User: The target is the putative adenylyltransferase/sulfurtransferase MoeZ from Gimesia.

Target sequence: MKWTCAVVFTLLITSMGFAVEHTKDSLATIKKNVESKKAVLVDVREKGEWDAGHVKGAIFLPLSSLQDGITAAEQKKLPQDKVVYLHCAVGFRAKIAASLLKKYNDKVRPLPQGYEELIESGFQKSK

Starting minibinder: QSVLEVFRDLREEFPDEEASLLLDDMLEDYRERERNGGSSKRMERLFMKELARFAREQRRKRRQQ

Modelled complex:
């Protein structure tokens, strides 16, 4: 009994320790940083979601493409000298994308807010 | 079927540690959004689509094993 409990706690702690958490930056701060070119906004949703509507000026980098293996071309889409905000539909995929990208770019910040929240808060829709 | 019922069903279907941790993390995201006053109908729709996507990916991985 004691050793099974210890093993479960150890595995849970180790597994929980690698996740990248959502940024605490406000949407106002994010918008300001993107508009001033201190940051870029990256959409990690899939192509069907992107084609249905996306934020003007966002970089398209779908999570499925990152999960297939991160290519040099994909890495080159991301500036090394700017904050990289990642968003998706509800914030969850953004955390997965951040975890995959972190070893290539230390400025990735996944948003808890999704596309619909960004538009409602005043980010401009591309179409 | 509600978002919470789908979370429970997927936890039963995919009991492996990795899938369980991802589902628990997604459920915490859902509960945080609920506490922060998001629209429950919009939030339900968006998370249902997200869970459907997760389930399709997990079923695909299982068939390839």
């Amino acid at each position: 009994m004691k050793w099974t409990c210890a093993v479960v706690f150890t595995l849970l702690i180790t597994s929980m320790g690698f996740a990248v958490e959502h940024t605490k930056d406000s949407l106002a701060t994010i918008k300001k940083n993107v508009e001033s070119k201190k940051a870029v906004l990256v959409d990690v949703r899939e192509k069907g979601e992107w084609d249905a509507g996306h934020v003007k000026g966002a970089i398209f980098l779908p999570l499925s493409s990152l999960q297939d293996g991160i290519t040099a071309a994909e890495q080159k889409k991301l500036p090394q000298d700017k904050v990289v905000y990642l968003h998706c539909a509800v914030g969850f995929r953004a955390k997965i994308a951040a975890s995959l990208l972190k070893k290539y770019n230390d400025k990735v910040r996944p948003l808890p807010q999704g596309y619909e929240e960004l538009i409602e808060s005043g980010f401009q829709k591309s179409k | 079927q509600s978002v919470l019922e789908v979370f429970r069903d997927l936890r039963e279907e995919f009991p492996d540690e990795e899938a369980s941790l991802l589902l628990d993390d997604m459920l915490e995201d859902y509960r945080e959004r609920e506490r922060n006053g998001g629209s429950s109908k919009r939030m339900e729709r968006l998370f249902m689509k997200e869970l459907a996507r997760f389930a399709r990916e997990q079923r695909r991985k299982r068939r390839q094993q």

Reply: All structures and effects discussed here are model predictions, plausible but untested by experiment.

User: What do L21->V, D25->S and R33->N do together? The binder's L21 makes no lasting contact, D25 meets target F92 and K95, and R33 pairs with target E117 and hydrogen-bonds to the V90 and P112 backbone.

Reply: The variant scores level with the start, which remains the template. The binder docks differently, with S25 against target V90, N33 against target L63 and V21 free, so this says little about the original contacts.

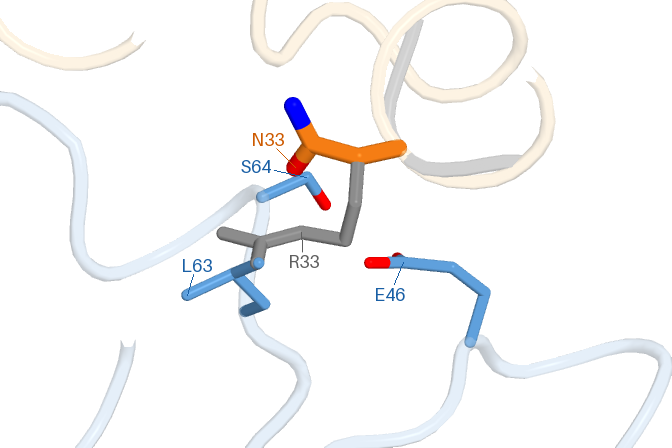
R33->N near target E46, L63 and S64, with the old binder overlaid on the new pose; old side chains are gray, new ones orange and target residues blue. Dashes in these pictures mark polar contacts in a single prediction; a bond that most other predictions lack is treated as absent in the text.

User: What about L46->A? This helix 3 leucine rests against target V90 and E116.

Reply: Computed binding is essentially unchanged. A46 only grazes V90, while binder R45 loses its salt bridge to E116 and R42 settles against target E120. The leucine's bulk seems dispensable.

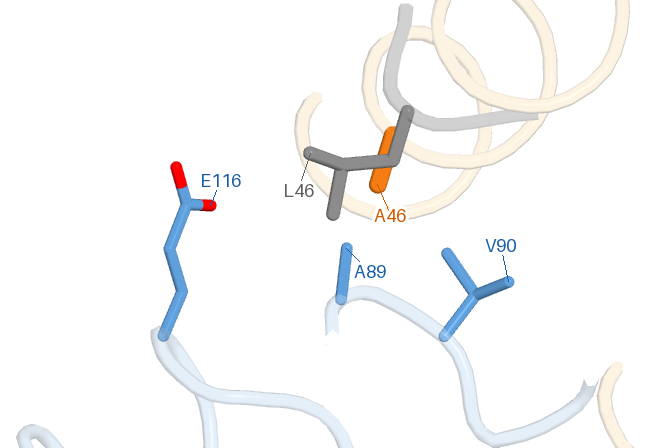
L46->A with target A89, V90 and E116.

User: And M26->A, where helix 2 lies against target F92?

Reply: It is predicted to bind worse. A26 still touches F92, but the binder shifts, gaining some contacts while D25 leaves F92 and R45 leaves target E116. A methyl group is probably too small to hold the helix in place against the ring.

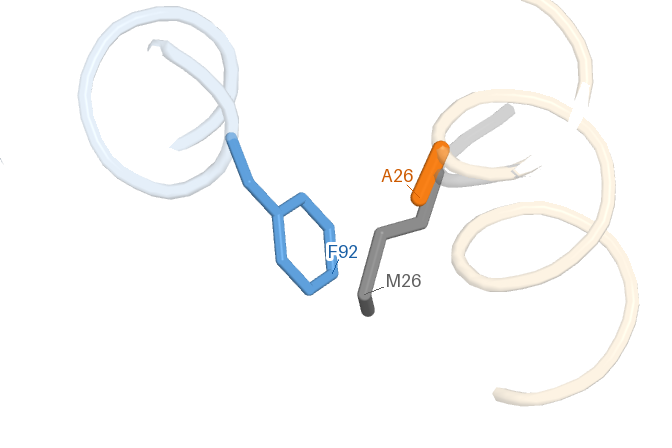
M26->A beside target F92.

User: How does M26->L fare at that same contact with target F92?

Reply: The predicted effect is neutral, so the template stays. L26 keeps the contact, though binder L46 loses target V90. Leucine apparently supplies the nonpolar bulk that alanine lacks.

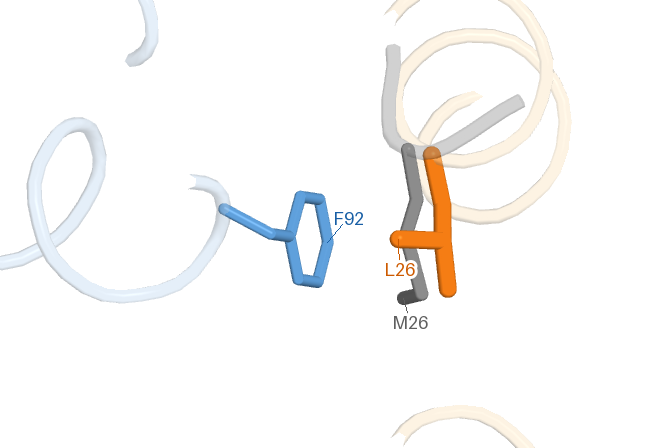
M26->L beside target F92.

User: Consider L22->A, R33->A and L46->Y. The old residues touch target F92, the V90/P112/E117 patch, and V90 and E116, respectively.

Reply: This variant scores far below the template, and the model cannot place it reliably. Trimming two contacting side chains while adding a bulky ring may be too much, but the substitutions cannot be judged separately.

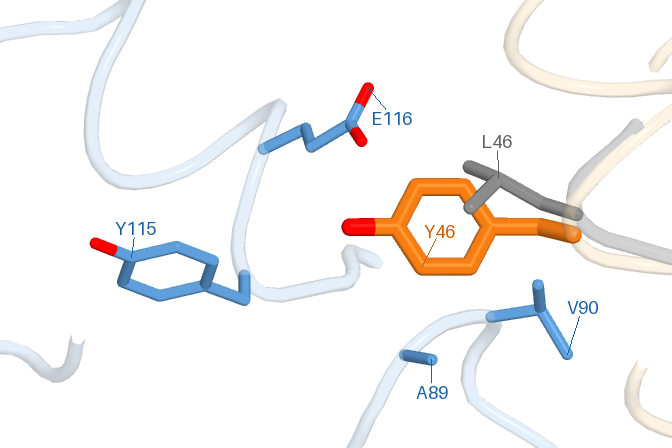
L46->Y with target A89, V90, Y115 and E116, the variant overlaid on the earlier pose.

User: What of D25->E, M26->L and E57->Q? Binder D25 and M26 both meet target F92, D25 also pairs with K95, and E57 has no regular partner.

Reply: Computed binding goes up, and this becomes the template. E25 keeps F92 and the salt bridge, and now also lies along K95. L26 stays against F92, Q57 brushes target Q67, and binder L46 loses V90. Glutamate's longer reach may help, as may removing the charge at 57. M26->L is neutral alone, but the other two are not isolated.

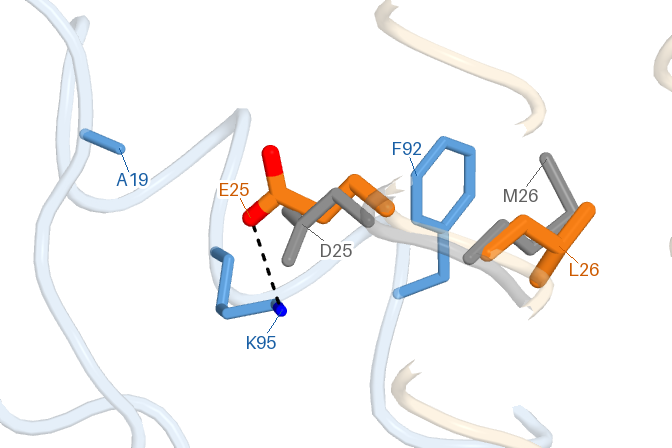
D25->E and M26->L with target A19, F92 and K95.

User: Take R45->K, L46->K and E50->R in helix 3. Binder R45 forms a salt bridge with target E116, L46 leans on E116, and E50 touches V90 and pairs with R93.

Reply: The predicted effect is strongly negative, and no dependable binding arrangement emerges. Reversing the charge opposite target R93 could cause repulsion, especially with binder R53 already nearby, though the lysines may contribute too.

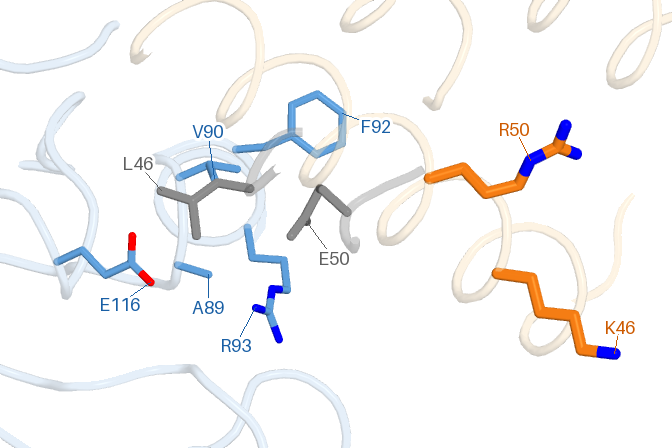
E50->R and L46->K with target A89, V90, F92, R93 and E116.

User: What happens with D29->I? This helix 2 aspartate forms a salt bridge with target K95.

Reply: The variant is superior by the score and takes over as the template. I29 sits against target H22 and F92. Binder L22 and E25 also reach target F18, and E50 reaches F92. Nonpolar contact with the rings seems worth more than the lost ion pair, perhaps because E25 still pairs with K95.

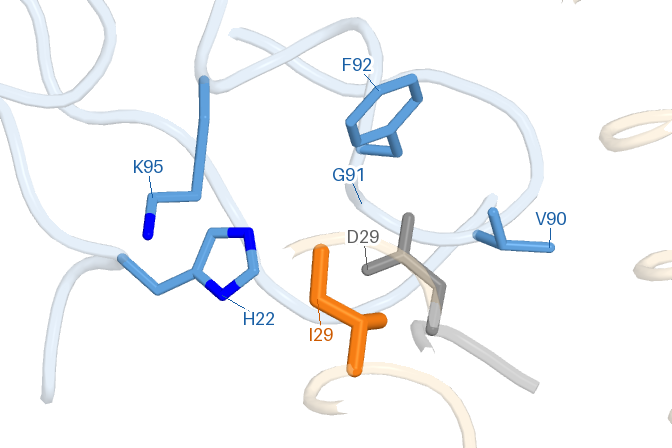
D29->I with target H22, V90, G91, F92 and K95.

User: And M43->I, at a helix 3 position that does not engage the target?

Reply: It scores on a par with the template. The isoleucine finds no partner either.

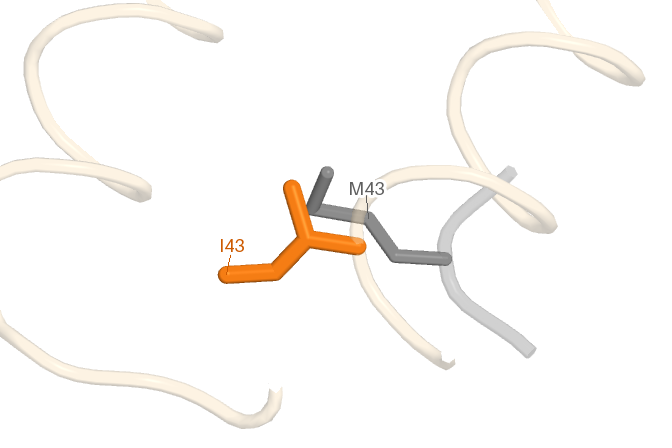
M43->I, with no target residue near enough to show.

User: How about N36->R? This helix 2 asparagine also stays clear of the target.

Reply: Computed binding holds steady. The longer, charged side chain forms no persistent contact here.

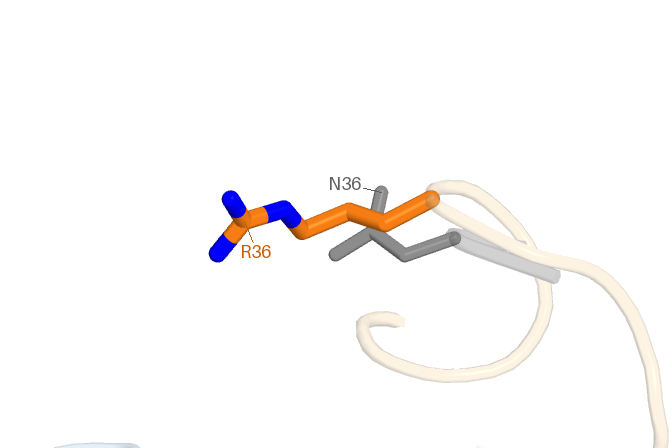
N36->R, with no target residue close enough to draw.

User: What about L22->Q, M43->I and Q58->M? Of these, only binder L22 touches the target, at F18 and F92.

Reply: The variant is predicted to bind about equally well. Q22 keeps F92 but not F18, and I43 and M58 remain free. Binder R42 no longer rests on target E116, nor E50 on F92. Glutamine's methylene groups may partly stand in for leucine.

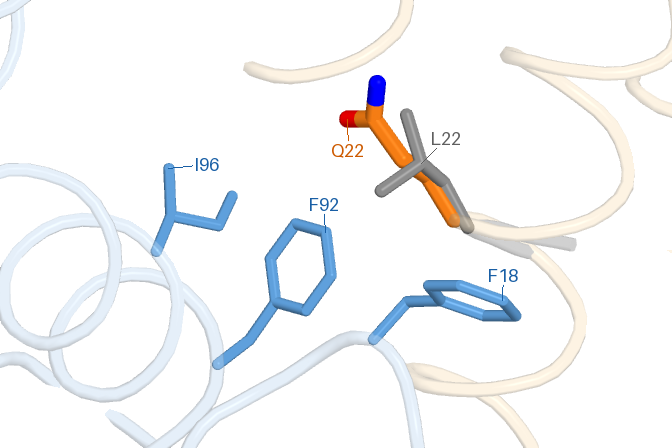
L22->Q with target F18, F92 and I96.

User: Suppose L22->Q comes with N36->R and M43->I. Again, only the leucine starts with contacts, to target F18 and F92.

Reply: The score shows no real difference, so the template stands. Q22 touches both rings, R36 forms a salt bridge with target E117, I43 stays free and binder E50 loses F92. The added ion pair brings no net gain, possibly because it is exposed to water.

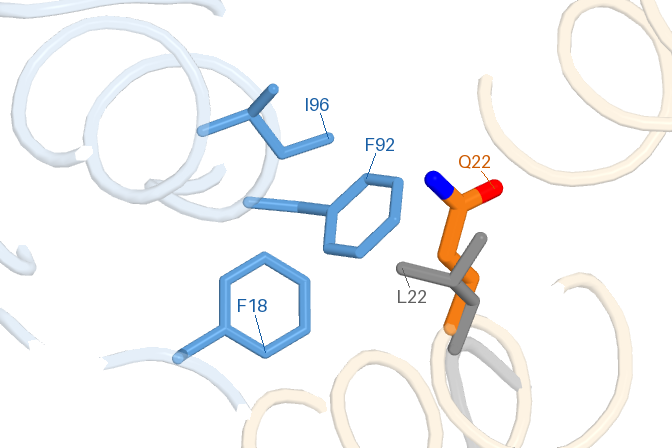
L22->Q near target F18, F92 and I96.

User: Does Q64->A matter? This glutamine near the binder's C-terminus has no target partner.

Reply: The predicted effect is negligible. Alanine is likewise outside the interface.

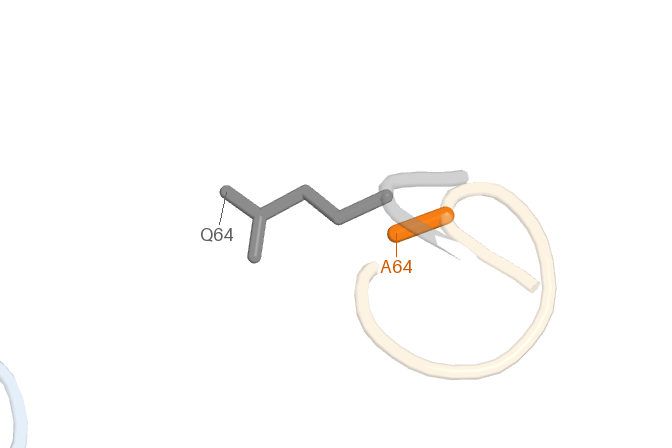
Q64->A, with no target residue in drawing range.

User: What does I29->H do, where isoleucine meets target H22 and F92?

Reply: Computed binding goes down. H29 keeps H22, touches target G91 and P112, and hydrogen-bonds to the V90 and P112 backbone, while binder R33 reaches target Q113. However, both position 29 and binder E50 lose F92, and R42 comes off E116. As with aspartate, polar bonds seem a poor substitute for covering F92.

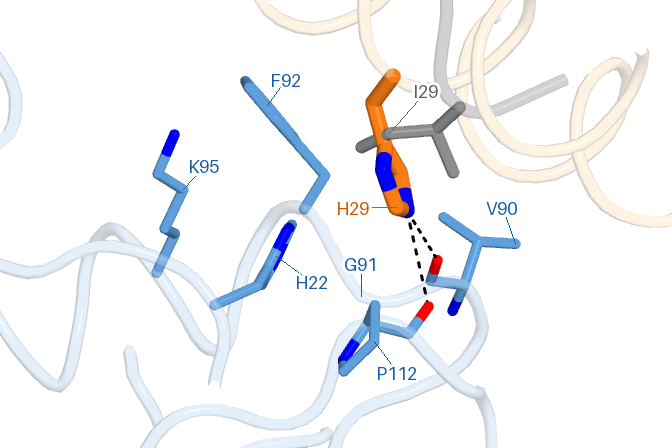
I29->H with target H22, V90, G91, F92, K95 and P112.

User: And E17->D, at a helix 2 position without a stable target contact?

Reply: It scores much like the template. Aspartate keeps the charge and also goes unpartnered.

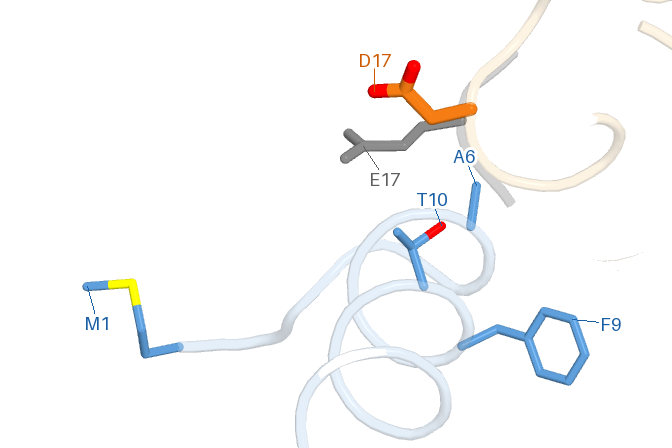
E17->D with target M1, A6, F9 and T10.

User: What about E17->A, L22->M and E25->I? Binder E17 is free, L22 and E25 both touch target F18 and F92, and E25 also pairs with K95.

Reply: This variant is inferior by the score. A17 picks up target F9, M22 keeps F92, and I25 touches F92 and K95. But F18 and the K95 salt bridge are lost, as is binder R42's packing against E116. With isoleucine at 29, removing E25 leaves K95 without an acidic partner, a plausible but unisolated cause.

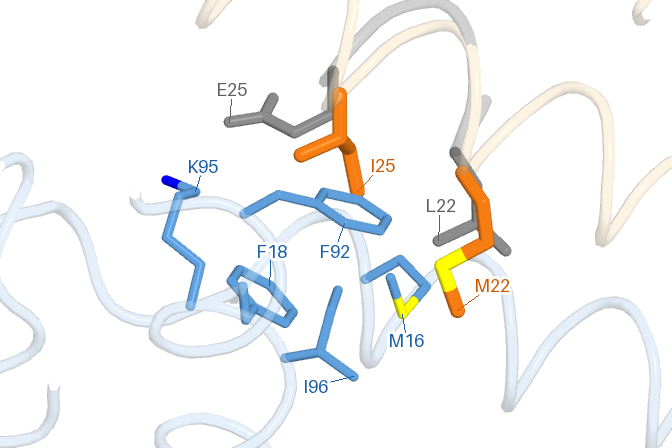
E25->I and L22->M with target M16, F18, F92, K95 and I96.

User: How do L21->A, R33->S and Q57->K fare? Binder L21 is free, R33 bonds to target E117 and the P112 backbone, and Q57 brushes target Q67.

Reply: The variant is predicted to bind worse. A21 skims target F18 and K57 hydrogen-bonds to Q67, but S33 reaches nothing. Losing arginine's bonds probably costs something in this pose, although other substitutions accompany it, and the variant with N33 holds level by docking differently.

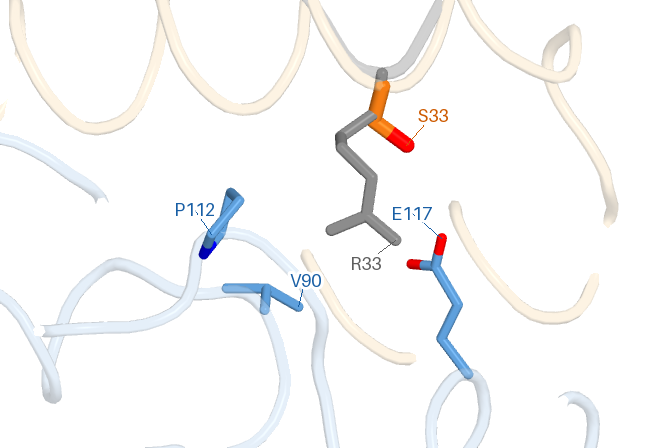
R33->S with target V90, P112 and E117.

User: Which design is best overall?

Reply: The template carrying D25->E, M26->L, D29->I and E57->Q. It scores far above the start, and its interface is modelled with confidence.

Final sequence: QSVLEVFRDLREEFPDEEASLLLDELLEIYRERERNGGSSKRMERLFMKELARFARQQRRKRRQQ

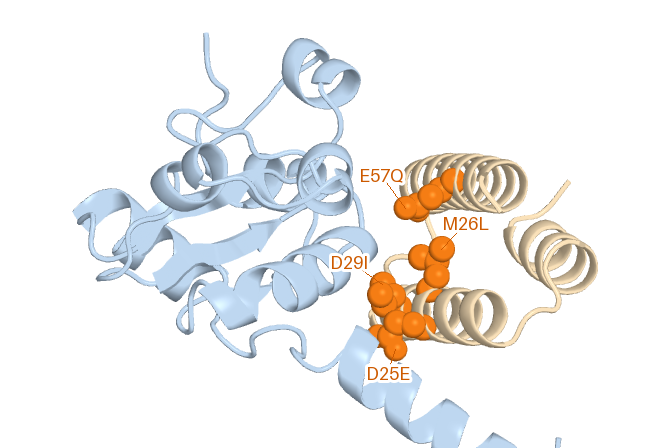
The final complex, with the target pale blue, the binder pale orange and side chains that differ from the start as orange spheres.

User: What does this target want from a binder?

Reply: The predictions favor covering target F92 and the nearby F18 and H22 with helix 2. That means a sizeable nonpolar residue at binder position 26, leucine or methionine, and isoleucine at 29. Position 22 accepts leucine or glutamine.

Around that patch, the favored design matches charges: binder E25 with target K95, R33 with E117 and the P112 backbone, R42 with E120, R45 with E116, E50 with R93, and R53 with E49. Binder F47 rests against target V90. These roles come from modelled contacts, as none is tested alone. Positions 17, 36, 43, 46, 58 and 64 tolerate at least one replacement.

The predictions argue against alanine at 26 and aspartate or histidine at 29. Less certainly, since the evidence comes from combined substitutions, they discourage removing the acid at 25, shortening R33, or crowding positive charge opposite target R93.